A proline at the end of a short strand is the landmark of this site on human RING finger and SPRY domain-containing protein 1 (RSPRY1). The binder is an antibody Fv that covers this strand and the neighboring loops. All structures and binding effects described here are computed rather than measured, and they may be mistaken.

Target sequence: LFLKEGRQLTYEKVNLSSIRAMLNSNDVSEYLKISPHGLEARCDASSFESVRCTFCVDAGVWYYEVTVVTSGVMQIGWATRDSKFLNHEGYGIGDDEYSCAYDGCRQLIWYNARSKPHIHPCWKEGDTVGFLLDLNEKQMIFFLNGNQLPPEKQVFSSTVSGFFAAASFMSYQQCEFNFGAKPF

Starting design: VH: QVQLQESGPGLVKPSQTLSLTCSFSGFSLSTEGVYVGWIRQPSGKGLEWLAHINWNDYTYYNPSLKSRLTISKDTSKNQVSLKITSVTAADTAVYFCARSPYHGYWFDSWGQGTLVTVSS VL: DIQMTQSTSSLSASVGDRVTITCRASISIYSHLNWYQQKPGKAVKLLIYWASRLESGVPSRFSGSGSGTDYTLTISSLQQEDFATYFCQQSFEDPYTFGQGTKLEIK

In silico complex, binder last:
């Protein structure tokens, strides 16, 4: 639940105790390393490696955060099950019509392999990046340290299924996910 | 060199349809990220955004006027057109077209405007 | 819709003065704020985009600042050609809206 200067942003609070909310080691490209607790990922390969989380959401308002561990190129956001990991072509999350991603290294929002710039400064180690999916208003909202970008809506024109949290990592990049176990 | 030029009827009677054309040069509306839009200014008043259309054929309208507005483009002629139906005296204004090279976030090039008066 | 308020409609100043023009948004717009200059008989000119970034070809005496709901345009040393009307405009949420304008007049 967020309050934003005369507007109330809300998201659903769901008991996930029976579903471990983490990165899915069974829905991951070949060379991405996932930590034992499932909340960190790191790429040690020369390819662009991708993962989806364990849960799919198709209604309501959802939110997760990422802590930037390394400040290089990562594309982090939301993807449906139809988004394909094309790591050998350098394509990641945001590089098809079924996914949308925030890139804090190059200051870009990615959708359908097209990019547009955003106003945020380049992310730094320790920064908190927020990811809101509003399935009621059909919009995605990205935050850097609480600073909001304009809503992204184009991905909803092509999607008919639910979304997973998802990310892609350039060589040696690493971040830590928070799906709600820690306070936002 | 980016240039935009508005053309319109000058005088329109109430209840008629106002048709405006923006002719431009120095850029193409097929270029990714490019928008062309219309902003108007009644005499002695502020600016009101009306509509824009992008390189990918998506159209965007001011919700307060949406039922009366139609924006279209002809990329081969470097033209964007706006129609406003059922005009009243409140539609008397200078009409500007403008380009955004950057996903509609700002308008970096504007025409000089064309005055349209709605009067019987 | 996001309302943009420029509380001063007219401002008098002399060449060489430091001038500030303010703009307030009805909600936080996270620096998605642009400034434009309008002179009679001339095309509107973009000065500042994203609150503080100077458009190419605009003199460095122009600067922008602010965050949240409150933004300012500053002219550090006013020149004769700077007498004009200045508008802010938010690009955070459709419909993009403009302030009412601040007319800068010679004293």

Numbering runs sequentially along each chain and follows no antibody scheme. Binder residues are marked VH or VL.

At the start, VH Tyr102 rests on that proline, target Pro117, and VH His103 lies against target Lys116 and Pro117. VL Trp50 covers target Pro117 through Ile119, while VL Arg53 hydrogen-bonds to the Ile119 backbone. VL Tyr30, His32 and Phe92 meet the target loop from Asn147 to Pro150. Each mutant is built on and compared with the best design so far, called the working design.

## Mutant 1: VL Y30Q

With VL Y30Q, predicted binding to the target gets much worse. The CDR-L1 tyrosine lies against target Asn147 and Gln148, and with glutamine the Fv has no reliable placement. A flexible amide probably cannot replace the broad surface that a ring offers this loop.

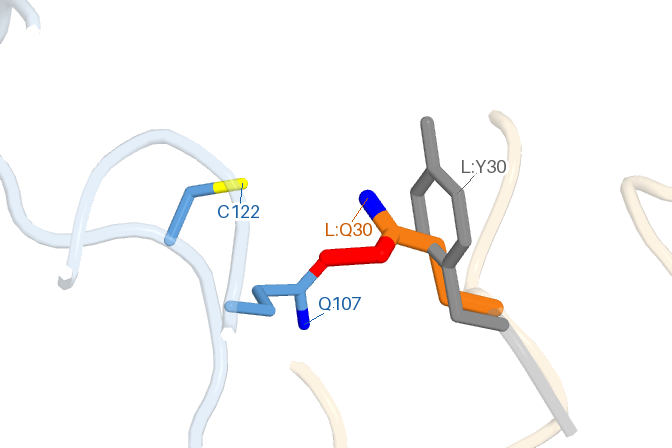
VL Y30Q with the old binder laid onto the new pose, showing the old side chain in gray, the new one in orange, and target Gln107 and Cys122 in blue. In every panel, a dashed line is a polar contact in that particular model; only those that persist from model to model count as bonds in the text.

## Mutant 2: VH N54E

The modelled interaction of the VH N54E mutant loses a great deal of strength against the working design. The CDR-H2 asparagine has no consistent target partner, and the mutant's pose is uncertain, so the contacts do not explain the loss.

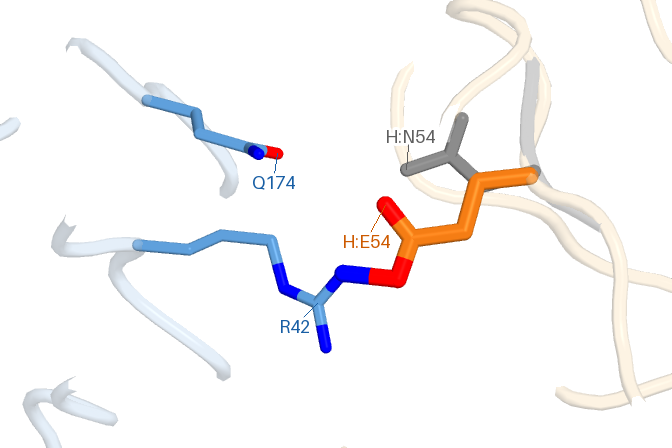
VH N54E with the old binder laid onto the new pose, showing target Arg42 and Gln174.

## Mutant 3: VL S31I

In the computed complex, the VL S31I mutant binds far less favorably than the working design. The CDR-L1 serine only grazes target Ile119, and no dependable pose emerges with isoleucine. There may be too little room for a branched hydrophobic side chain between VL Tyr30 and His32.

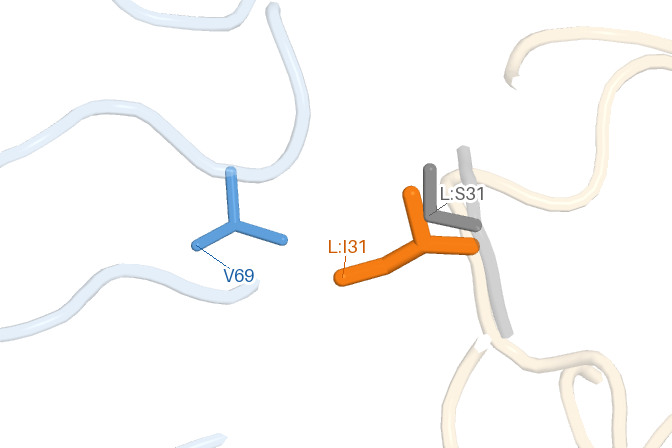
VL S31I with the old binder laid onto the new pose, showing target Val69.

## Mutant 4: VH N54D

VH N54D is predicted to be favorable for binding. Where asparagine has no regular contact, aspartate brushes target Gln154, which hardly accounts for the gain. Glutamate carries the same charge and fares badly, so any benefit from an acid here seems to depend on keeping the side chain short. The substitution enters the working design.

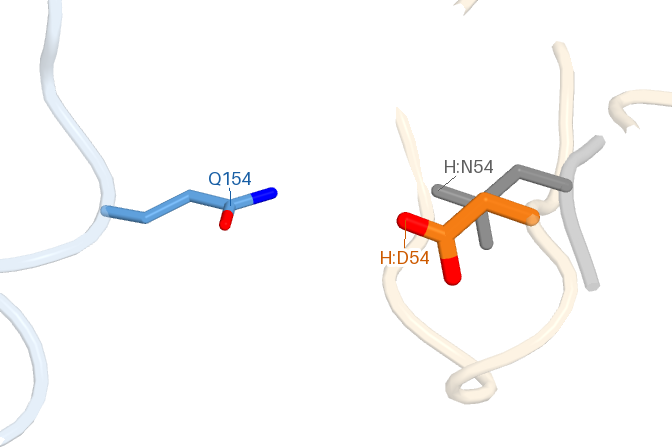
VH N54D, shown with target Gln154.

## Mutant 5: VL Y30H

If VL Y30H were made, binding would be expected to suffer severely. The tyrosine's packing against target Asn147 and Gln148 gives way to an uncertain pose. Histidine is aromatic but smaller and more polar, which suggests that a ring alone is not enough.

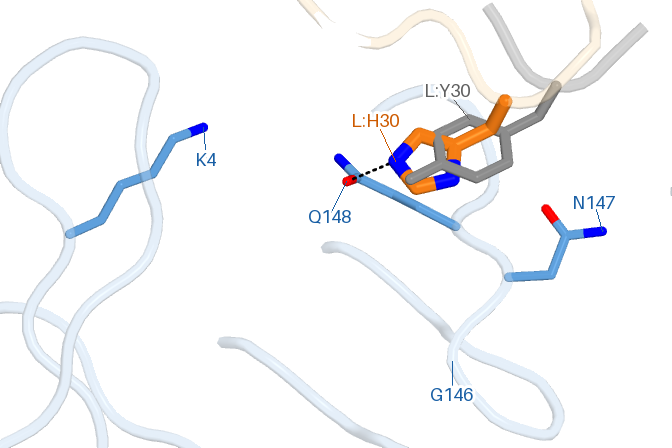
VL Y30H, shown with target Lys4, Gly146, Asn147 and Gln148.

## Mutant 6: VL H32Q

When it comes to VL H32Q, computed binding gets much worse. This CDR-L1 histidine spans two target loops, touching Ile119 and Pro150, whereas the glutamine mutant cannot be placed with confidence. Glutamine can still form hydrogen bonds, so the missing feature may be the flat ring between these nonpolar side chains.

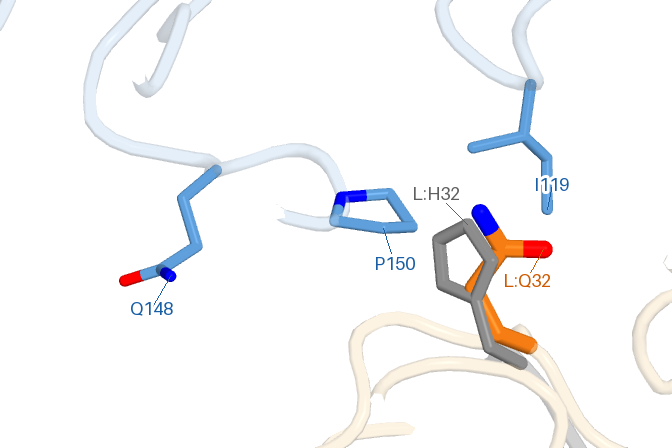
VL H32Q, shown with target Ile119, Gln148 and Pro150.

## Mutant 7: VL I27R

The predicted interaction of the VL I27R mutant is far weaker than that of the working design. There, the CDR-L1 isoleucine sits against target Gly6 and Arg7, while the mutant has no trustworthy pose. Repulsion between the new arginine and target Arg7 is a plausible cause, as is the loss of compact hydrophobic packing.

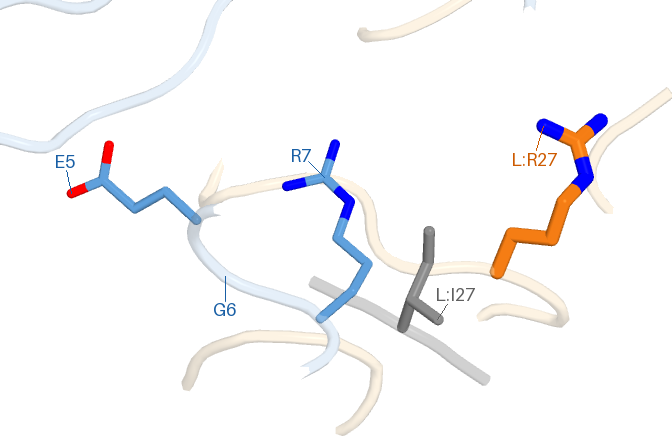
VL I27R, shown with target Glu5, Gly6 and Arg7.

## Mutant 8: VH W55S

In models of the complex, the VH W55S mutant binds much less favorably than the working design. The tryptophan has no persistent target contact at this stage and the mutant's placement is unresolved, so contacts offer no explanation. The large ring might help shape CDR-H2.

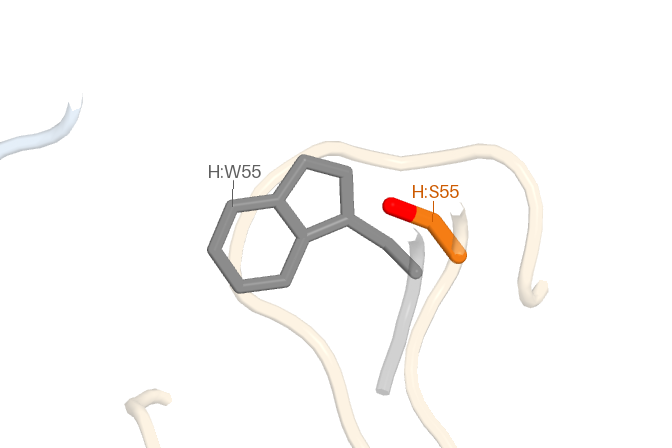
VH W55S with the old binder laid onto the new pose and no target residue near enough to draw.

## Mutant 9: VH H103Y

VH H103Y is predicted to be highly favorable for binding. The CDR-H3 tyrosine keeps the histidine's partners, target Lys116 and Pro117, and elsewhere VL Asp94 gains a salt bridge to target Lys153. The larger ring may cover the lysine's aliphatic stem and the proline more fully, settling the Fv so that CDR-L3 also engages. H103Y joins N54D in the working design.

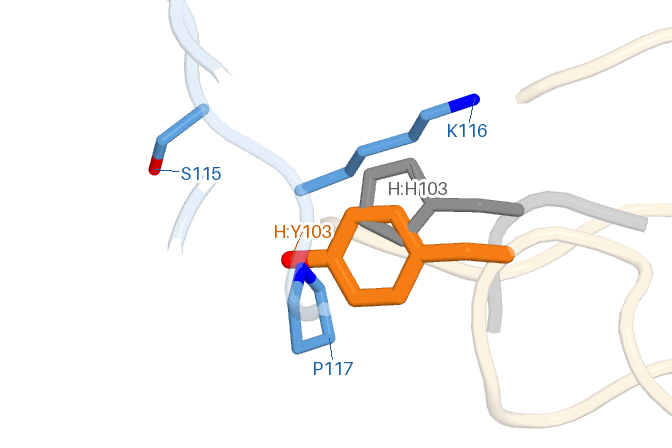
VH H103Y, shown with target Ser115, Lys116 and Pro117.

## Mutant 10: VL Y30L/E93S

If VL Y30L/E93S were made, predicted binding would be badly compromised. In the working design, VL Tyr30 meets target Asn147 and Gln148, and VL Glu93 leans on target Pro151. The mutant has no well-defined pose. The loss fits the other replacements of VL Tyr30, but it cannot be assigned to either substitution alone.

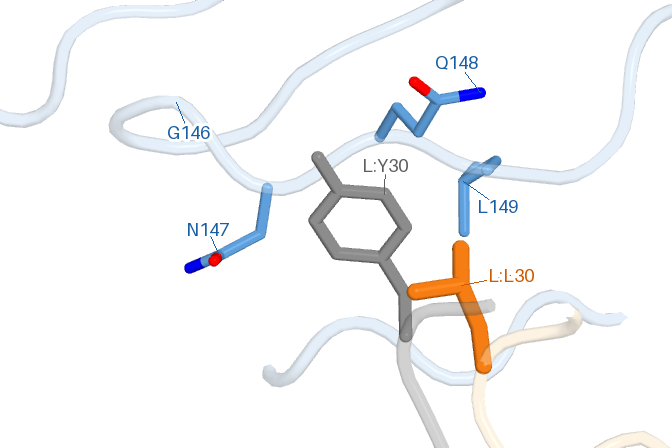
VL Y30L, shown with target Gly146, Asn147, Gln148 and Leu149.

## Mutant 11: VH Y105W

With VH Y105W, modelled binding falls sharply. The CDR-H3 tyrosine hydrogen-bonds to the backbone of target Pro117, and tryptophan leaves the binding mode in doubt. The indole is bulkier and lacks a hydroxyl, and either difference could disturb this close approach to the strand.

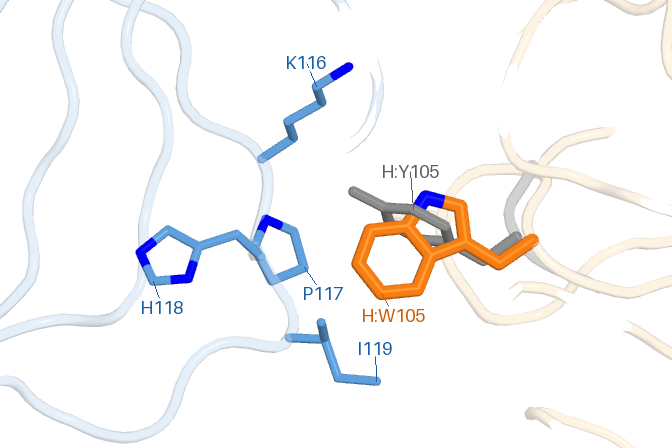
VH Y105W, shown with target Lys116, Pro117, His118 and Ile119.

## Mutant 12: VH Y102I/VL D94Q

The computed interaction of the VH Y102I/VL D94Q mutant loses much of its strength against the working design. The pair removes both a ring from target Pro117 and the charge that pairs with target Lys153, and no reliable pose remains. Either loss, or both, could be responsible.

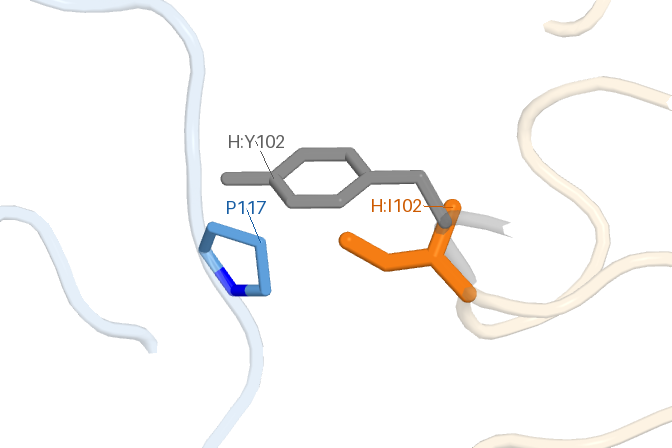
VH Y102I, shown with target Pro117.

## Mutant 13: VH N56E/VL E93D

In the predicted complex, the VH N56E/VL E93D mutant binds more favorably than the working design. VH Asn56 simply rests against target Arg114, whereas glutamate forms a salt bridge with it. VL Asp93 keeps the contact with target Pro151 and adds a salt bridge to target Lys153.

More of CDR-H2 engages too: VH Asp54 forms a salt bridge with target Arg114, VH Trp55 lies against the same arginine, and VH Tyr58 hydrogen-bonds to target Asn112. Better charge pairing probably underlies the gain, though neither substitution is tested alone. Both are carried forward.

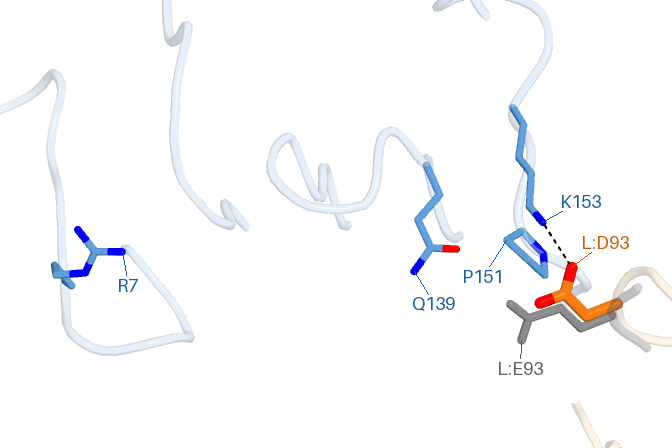
VL E93D, shown with target Arg7, Gln139, Pro151 and Lys153.

## Mutant 14: VL H32S

VL H32S is predicted to be strongly unfavorable for binding. Serine loses the histidine's contact with target Ile119 and scarcely reaches target Pro150. Elsewhere, VL Ser28 gains a hydrogen bond to target Arg7, VL Phe92 meets target Pro151, and VH Tyr60 meets target Gln154. These additions apparently cannot make up for the missing ring, in keeping with H32Q, and the working design retains histidine.

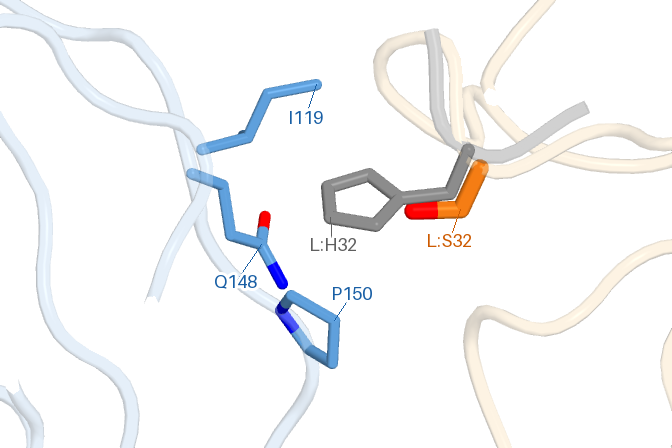
VL H32S, shown with target Ile119, Gln148 and Pro150.

## The resulting design

The best design overall is mutant 13, which carries VH N54D/N56E/H103Y and VL E93D. It is predicted to bind far better than the start, and its interface is modelled with confidence.

Final design: VH: QVQLQESGPGLVKPSQTLSLTCSFSGFSLSTEGVYVGWIRQPSGKGLEWLAHIDWEDYTYYNPSLKSRLTISKDTSKNQVSLKITSVTAADTAVYFCARSPYYGYWFDSWGQGTLVTVSS VL: DIQMTQSTSSLSASVGDRVTITCRASISIYSHLNWYQQKPGKAVKLLIYWASRLESGVPSRFSGSGSGTDYTLTISSLQQEDFATYFCQQSFDDPYTFGQGTKLEIK

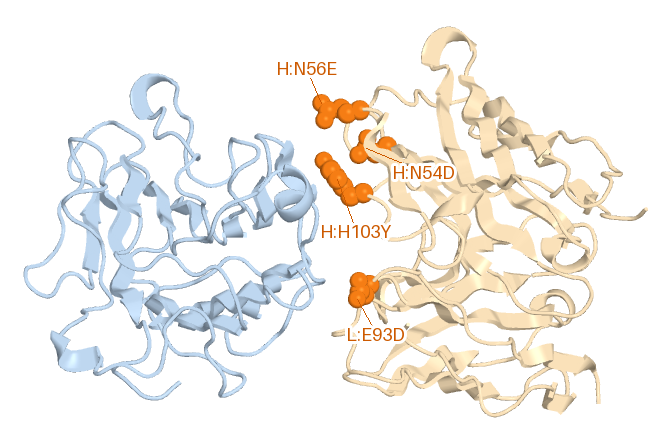
The whole final complex, with the target in pale blue, the binder in pale orange and the side chains that differ from the start as orange spheres.

## What this target wants

The predictions favor rings over the target's strand and loops. VH Tyr102, Tyr103 and Tyr105 gather around target Lys116 and Pro117, with tyrosine preferred to histidine at VH 103 and to tryptophan at VH 105. VL Tyr30 covers target Asn147 and Gln148, and VL His32 spans target Ile119 and Pro150. VL Trp50 and Phe92 add packing, and VH Tyr58 and Tyr60 add hydrogen bonds, though these positions are untested.

Around this aromatic core, the models favor acids facing basic residues: VH Asp54 and Glu56 at target Arg114, and VL Asp93 and Asp94 at target Lys153. Length appears to matter as well as charge, since VH 54 benefits from aspartate and suffers with glutamate.

The predictions argue against giving up the existing rings at VL 30, VL 32 and VH 55, adding branched bulk at VL 31, or placing a positive charge at VL 27 beside target Arg7. Even a position with little or no target contact can be costly to change.